The starting design is an antibody Fv, a pair of heavy and light variable domains, set against a mostly helical face of an acyl carrier protein from Cyanophyceae.

Target sequence: MAKENIQVGANASDTESTSKTPTEVQQWLKNYVAELMEVAPETIDIGIPFDRYGLDSSAAIGLTGDLEDWLGIELDPTLLYDYPTIKALTQYLTTTVIAK

Starting design: VH: EVQLQESGPSLVKPSQTLSLTCSVTGDSISKGKSSWIRKFPGNKLEYMGYIRDGGFTLYHPSLKSRISITRDTSKNQYYLQLNSVTTEDTATYYCARGNLDYWGQGTSVTVSS VL: DIVLTQSPATLSVTPGDSVSLSCRASQSVSKNLHWYQQKSHESPRLLIKYASTLESGIPSRFSGSGSGTDFTLSINSVETEDFGMYFCQQYMSPPLTFGGGTKLEIK

In silico complex, binder last:
């Protein structure tokens, strides 16, 4: 392949999300929590703490691991304690961890 | 080099339980994602689910009532158990690790009387 | 479930031809679309991750493009070892799903 890097340019997708955007991260987290809770993603309130949704410590470890894999970045094991909502976690990830 | 090998029966009778083993070398299954995928006749692939760090599992919703994925980290093996099989479960079963970057050879399973 | 629709189902070509394979998602997966190759009697092999990132060890004649719902895998100058099945796969929304595949076969 002539291209080895993700292309970011001036074409129709020059604002494309080769790195994860806030909207993409938020939606991924909503989809994940919705799957665990067996509800539709649109019913997930991004401001409600994960533990209020019933995520126990095992599920929190699983979510953090899947998120690490999805982002390709090592994450702090205390992540969901420090940022206990989808909203807070999305903000932290996109401004501090993923930020360029 | 990470290598995966499926093993188990090639023929299972309807209503029985399908049990498969994935033996992993070159990496520890105590960390990361350990998955099962199947390919039906006609080349349709279905992601069945995984087990990962801490023993957390996540299963395809259509299989939740009859699937179990477990592991033995001391043997570096993980397992698929699929209860109450029918002929619709006839497929080639694969184990895979990580973000599906390492796959086993696959094992063909026929569910038939 | 996000449905991935691949077309064409079968593509018959002569070595040296350049080809494009399509994958369409029932809803946006952003760039979270990956491509696999499966040759006869082999396991699937990851070719392209995140729509356009070539996996290490994959020949440069393979490339991927697209975002959102429409994705393309391109093979520039098909070689005889390229014949087989090609699958797209998403993990933007659980459950993880695969497309129905495109069979690339010799004309």
């Amino acid at each position: 392949m002539a291209k080895e890097n993700i292309q970011v340019g001036a074409n129709a997708s020059d604002t494309e999300s080769t790195s994860k955007t806030p909207t993409e991260v938020q939606q991924w987290l909503k989809n994940y929590v919705a799957e665990l809770m067996e509800v539709a993603p649109e019913t997930i309130d991004i401001g409600i703490p994960f533990d209020r949704y019933g995520l126990d410590s095992s599920a929190a470890i699983g979510l953090t691991g899947d998120l690490e894999d999805w982002l390709g970045i090592e994450l702090d094991p205390t992540l969901l304690y420090d940022y206990p909502t989808i909203k807070a976690l999305t903000q932290y990830l996109t401004t501090t961890v993923i930020a360029k | 080099e990470v290598q995966l090998q499926e093993s188990g029966p090639s023929l299972v009778k309807p209503s029985q339980t399908l049990s498969l083993t994935c033996s992993v070398t070159g990496d520890s299954i105590s960390k990361g994602k350990s998955s099962w995928i199947r390919k039906f006749p006609g080349n349709k692939l279905e992601y069945m689910g995984y087990i990962r760090d801490g023993g957390f599992t996540l299963y395809h919703p259509s299989l939740k009532s009859r699937i179990s994925i477990t592991r033995d980290t001391s043997k570096n093996q993980y397992y698929l158990q699929l209860n109450s099989v029918t002929t619709e479960d006839t497929a080639t079963y694969y184990c895979a690790r990580g973000n599906l970057d390492y796959w086993g050879q696959g094992t063909s399973v026929t569910v038939s009387s | 479930d996000i449905v991935l629709t691949q077309s064409p189902a079968t593509l018959s070509v002569t070595p040296g031809d350049s080809v494009s394979l399509s994958c369409r998602a029932s809803q946006s997966v952003s760039k979270n679309l990956h491509w696999y190759q499966q040759k006869s009697h082999e396991s699937p092999r990851l070719l392209i991750k995140y729509a356009s990132t070539l996996e290490s060890g994959i020949p440069s004649r393979f490339s991927g493009s697209g975002s959102g719902t429409d994705f393309t895998l391109s093979i520039n100058s098909v070689e005889t070892e390229d014949f087989g099945m090609y699958f797209c796969q998403q993990y933007m929304s659980p459950p993880l799903t695969f497309g129905g595949g495109t069979k690339l076969e010799i004309k």

Numbering runs sequentially along each chain. Binder residues are marked heavy or light, and unmarked residues belong to the target. Every structure and outcome here is a computer prediction, not a laboratory measurement.

In CDR-H2, heavy Y50 hydrogen-bonds to Y32 and D66, heavy R52 forms salt bridges with D66 and D69, and heavy F56 rests against L36, S58, A59 and G62. Light S30 and light N32 in CDR-L1 hydrogen-bond to E24, while CDR-L3 lies along the helix running from E24 to E35. Each mutant is made from and compared with the incumbent, the best design so far.

## Mutant 1

What happens when light L54M is combined with light P94F?

Prediction: The pair is predicted to be harmful. Light position 54, in CDR-L2, makes no lasting contact either way. In CDR-L3, light P94 sits against N31, Y32 and E35, and phenylalanine loses all three. The compact proline probably fits this helix better, though neither mutation is tested alone.

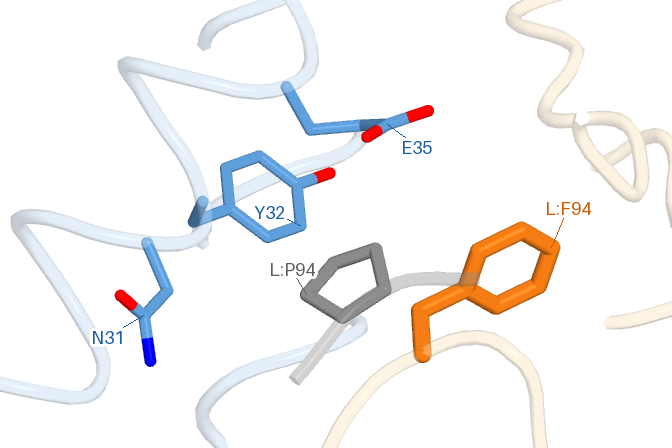
Light P94F beside N31, Y32 and E35, with the old side chain gray, the new one orange and target residues blue. The close-ups each come from a single predicted structure, whose polar contacts are dashed; only those that persist from model to model count as bonds in the text.

## Mutant 2

How do light S30R and light M92L fare together?

Prediction: They are expected to be very harmful, leaving no reliable pose. Light S30 normally hydrogen-bonds to E24, and light M92 in CDR-L3 lies against E24, Q27 and W28. A long arginine or a branched leucine could disturb that fit.

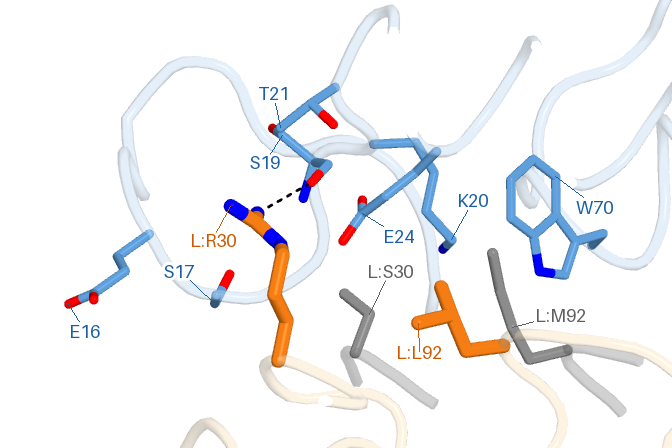
Light M92L and light S30R, with target residues including K20, E24 and W70.

## Mutant 3

What follows from heavy K33E with light S52T?

Prediction: The predicted effect is very harmful, and the placement becomes uncertain. Light S52 in CDR-L2 has no stable contact, while heavy K33 in CDR-H1 grazes D66 and D69. Repulsion between the new glutamate and those aspartates is a plausible cause.

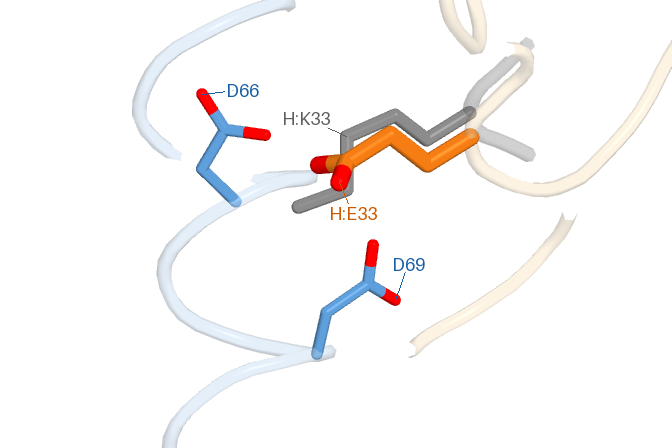
Heavy K33E, laid onto the earlier design's pose, near D66 and D69.

## Mutant 4

What if heavy D53N accompanies light N32M?

Prediction: This mutant is predicted to be very harmful, with no trustworthy pose. Heavy D53 in CDR-H2 only brushes I61, but light N32 hydrogen-bonds to E24 and W70. Methionine cannot replace those bonds, making it the likelier culprit.

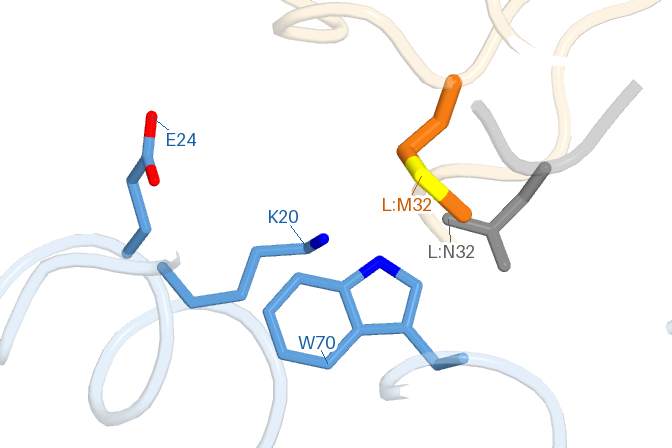
Light N32M with K20, E24 and W70.

## Mutant 5

What does heavy Y50H do by itself?

Prediction: The swap is predicted to be very harmful. The tyrosine hydrogen-bonds to both Y32 and D66, and with histidine the complex has no dependable arrangement. Although also polar and aromatic, histidine is probably too short to link the two.

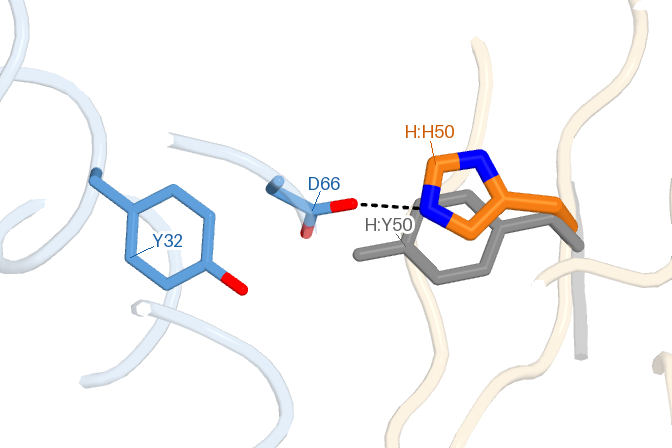
Heavy Y50H with Y32 and D66.

## Mutant 6

How does heavy L58W compare with the incumbent?

Prediction: It comes out as harmful in the model. This CDR-H2 leucine lightly touches Y32, E35 and L36. Tryptophan offers more surface but yields no convincing pose, suggesting there is little room for it.

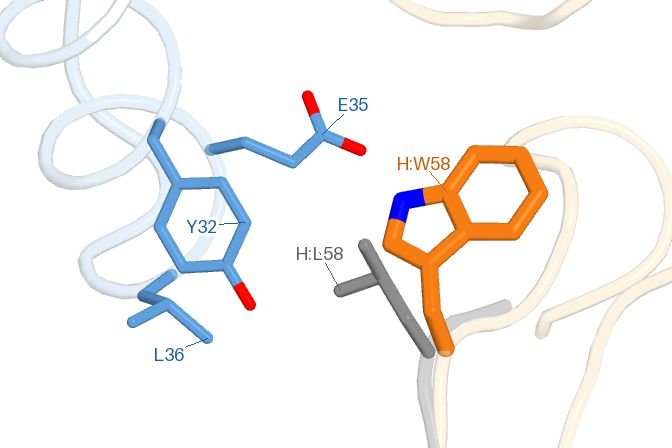
Heavy L58W with Y32, E35 and L36.

## Mutant 7

What comes of two aromatic swaps, heavy F56W and light Y50F?

Prediction: Together they are predicted to be very harmful, and no pose is well supported. Tryptophan may overfill the site of heavy F56, between L36, S58, A59 and G62. In CDR-L2, light Y50 hydrogen-bonds to the W70 backbone, and phenylalanine lacks its hydroxyl. Either change could be responsible.

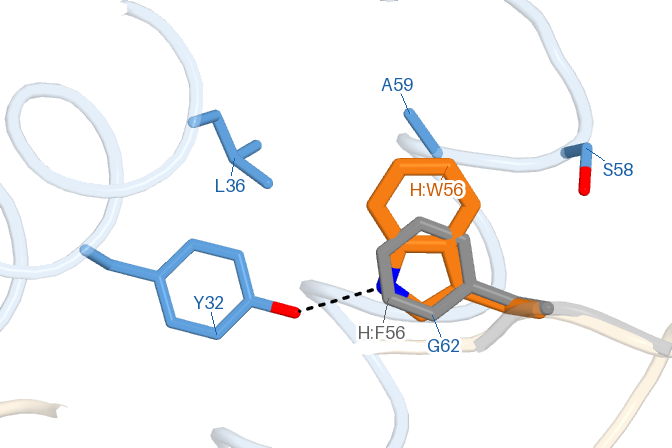
Heavy F56W with Y32, L36, S58, A59 and G62.

## Mutant 8

What about light S30R paired with light L54V?

Prediction: A very harmful effect is predicted, with the pose left unresolved. Light L54 has no regular target contact, so suspicion falls on the arginine shared with mutant 2. Its charge complements E24, but it may be too large for the serine's place.

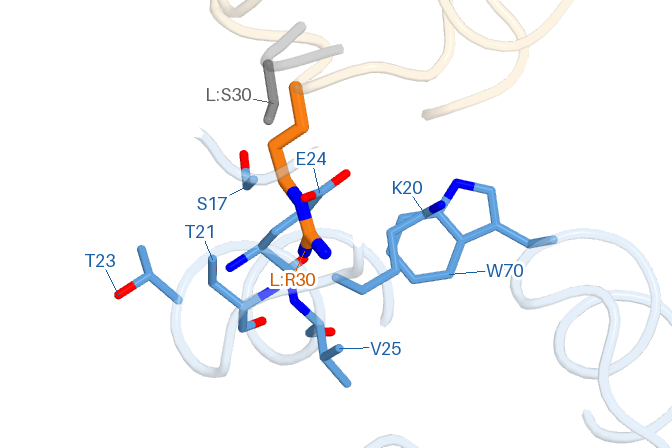
Light S30R, laid onto the earlier design's pose, with target residues including K20, E24 and W70.

## Mutant 9

What is the effect of light P95R?

Prediction: The mutation is predicted to be very helpful, and this mutant becomes the incumbent. The CDR-L3 proline has no lasting target contact, whereas arginine lies against E35 and forms a salt bridge with it. Heavy Y50 loses its packing against D66. Positive charge suits E35, but the gain could also come from freeing the loop of a rigid proline.

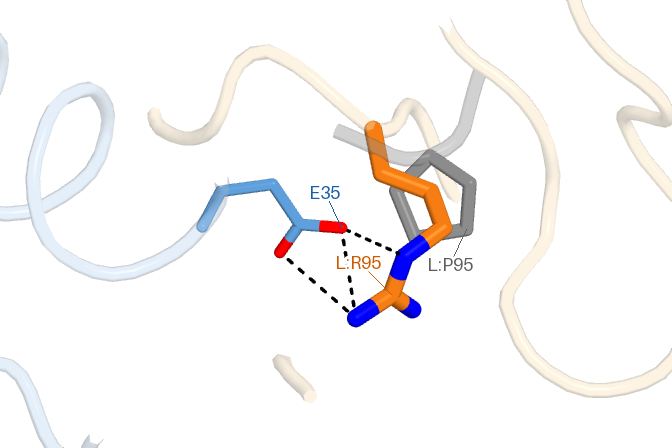
Light P95R with E35.

## Mutant 10

How does the design respond to heavy D53S and light K49S?

Prediction: The pair is expected to be helpful, and both mutations carry forward. Heavy position 53 gives up its faint touch on I61, and light position 49, in the framework, makes no stable contact before or after. Elsewhere, light Y50 gains contacts with K20 and the S19 backbone, and heavy Y50 settles back against D66, while heavy R52, heavy F56 and light M92 each lose some packing. Any benefit seems indirect, and the contacts do not explain it.

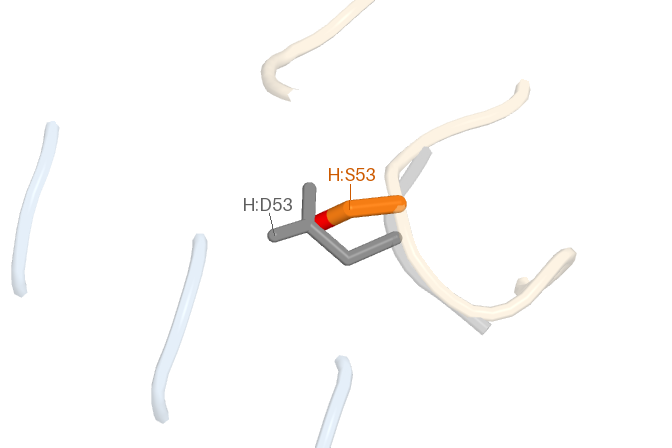
Heavy D53S, with no target residue close enough to be drawn.

## Mutant 11

What changes with light Y50Q and light Y91W?

Prediction: The combination is predicted to be harmless but no better, so the incumbent stays. At light position 50, tyrosine's contacts with S17 through K20 and with E24 shrink to a hydrogen bond with K20. At light position 91, in CDR-L3, tryptophan keeps the packing and backbone hydrogen bond with W70 and also reaches D69. Losses and gains may cancel.

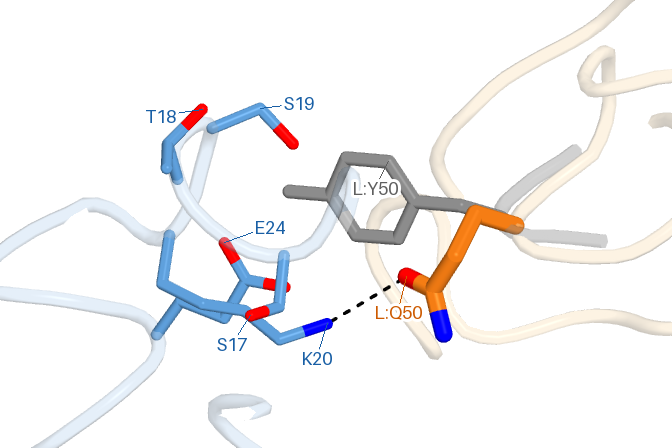
Light Y50Q with S17, T18, S19, K20 and E24.

## Mutant 12

Where do heavy R52T and light S30N leave the design?

Prediction: They are predicted to be very harmful. Threonine loses arginine's salt bridges to D66 and D69 and its hydrogen bond to the G65 backbone, and only skims G62 and D66. Light N30 still touches E24 but without serine's hydrogen bond, and heavy Y50 loses its bond to Y32. Leaving the acidic patch without its arginine is probably the larger cost.

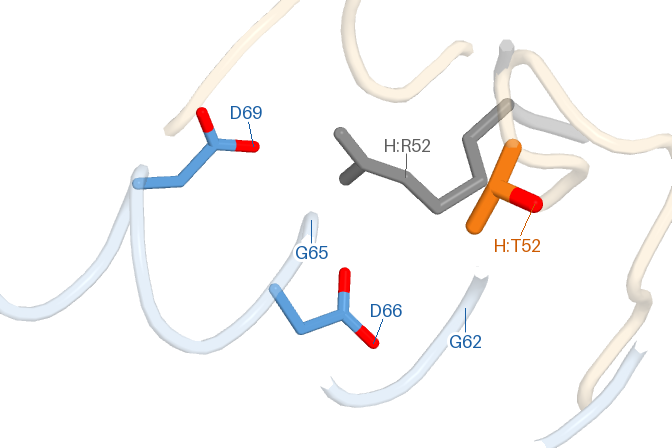
Heavy R52T with G62, G65, D66 and D69.

## Mutant 13

What results from light Y91D with light R95I?

Prediction: The modelled outcome is harmful. Aspartate keeps the backbone hydrogen bond to W70 but no longer packs against it, and isoleucine touches E35 without a salt bridge. Light N32 also loses its bonds to K20 and E24. An added negative charge may suit this acidic face poorly, though the two effects cannot be separated.

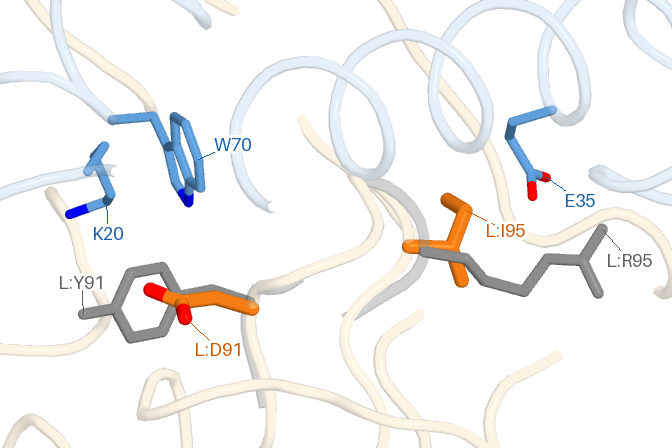
Light Y91D and light R95I with K20, E35 and W70.

## Mutant 14

What does light R95N do alone?

Prediction: It is predicted to be harmless, roughly matching the incumbent, which remains in place. Asparagine makes no salt bridge and scarcely reaches E35. The bridge therefore looks dispensable, and mutant 9 may owe more to the removal of proline.

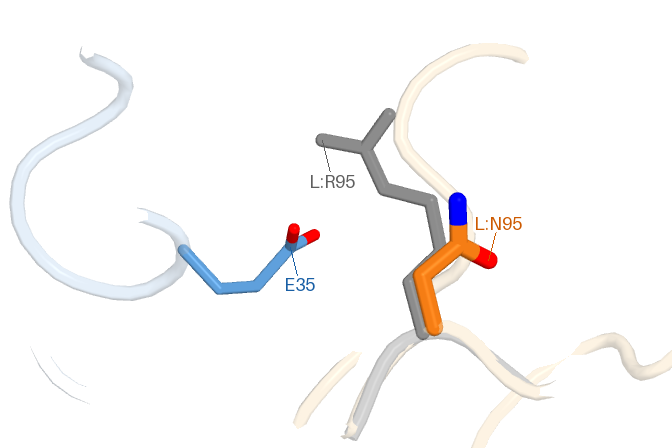
Light R95N with E35.

## Mutant 15

How does light Y91K fare?

Prediction: Lysine here is expected to be harmful. It trades tyrosine's packing and backbone bond with W70 for glancing contact with W28 and W70. Heavy K33 gains a salt bridge with D66, but heavy N99, light N32 and light Y50 each lose a hydrogen bond. A charged group may sit badly beside the two tryptophans.

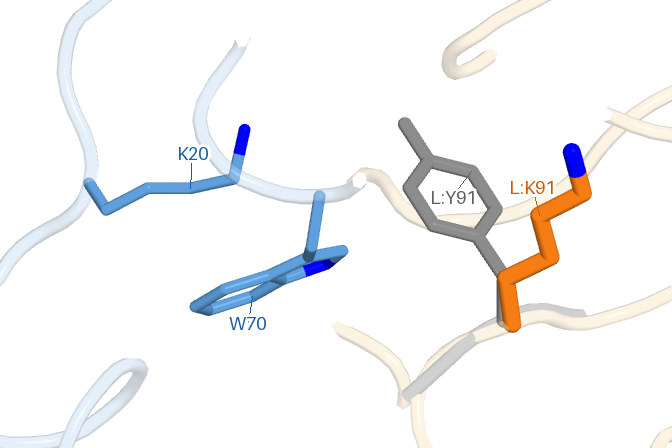
Light Y91K with K20 and W70.

## Mutant 16

What happens with heavy G54V and light Y91N?

Prediction: This pair is predicted to be helpful and becomes the incumbent. In CDR-H2, valine gives I61 a hydrophobic partner where glycine had no stable contact. Light N91 only grazes W28 and W70, while light Y50 shifts from S19 and K20 back to the W70 backbone. The valine is a plausible source of the gain, though it is not tested alone. Asparagine gives up the same W70 contacts as lysine, so lysine's charge or length may have been the problem.

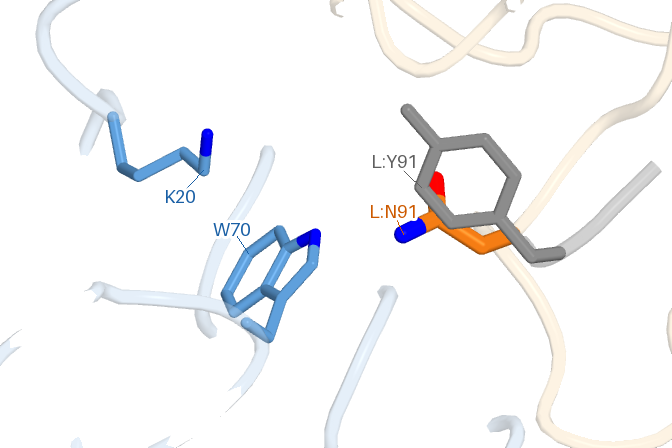
Light Y91N with K20 and W70.

## The final design

The best design overall is mutant 16, carrying heavy D53S and G54V with light K49S, Y91N and P95R. It is predicted to be far better than the start, and its interface is modelled with confidence.

Final design: VH: EVQLQESGPSLVKPSQTLSLTCSVTGDSISKGKSSWIRKFPGNKLEYMGYIRSVGFTLYHPSLKSRISITRDTSKNQYYLQLNSVTTEDTATYYCARGNLDYWGQGTSVTVSS VL: DIVLTQSPATLSVTPGDSVSLSCRASQSVSKNLHWYQQKSHESPRLLISYASTLESGIPSRFSGSGSGTDFTLSINSVETEDFGMYFCQQNMSPRLTFGGGTKLEIK

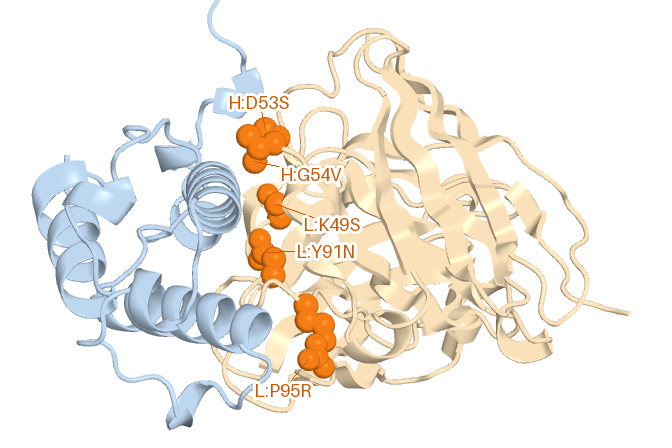
The whole final complex, with the target pale blue, the binder pale orange and side chains that differ from the start shown as orange spheres.

## What this target wants

On the heavy chain, the predictions favor tyrosine at 50 to link Y32 and D66, and arginine at 52 to meet D66 and D69. Beside these they favor moderately sized hydrophobic groups: valine at 54 against I61, phenylalanine at 56 over L36 and G62, and leucine at 58 against E35 and L36.

On the light chain, they favor small polar residues at 30 and 32 near E24 and W70, with methionine at 92 and proline at 94 along the helix. Position 95 does well with arginine or asparagine in place of proline, and position 91 appears to prefer an uncharged side chain.

The clearest things to avoid, each tested alone, are histidine at heavy 50, tryptophan at heavy 58 and lysine at light 91. Paired mutations also argue, less firmly, against an acid at heavy 33 or light 91, the loss of heavy R52, and extra bulk at heavy 56, light 30 or light 94. Although this face is acidic, the predictions favor positive charge only where it fits.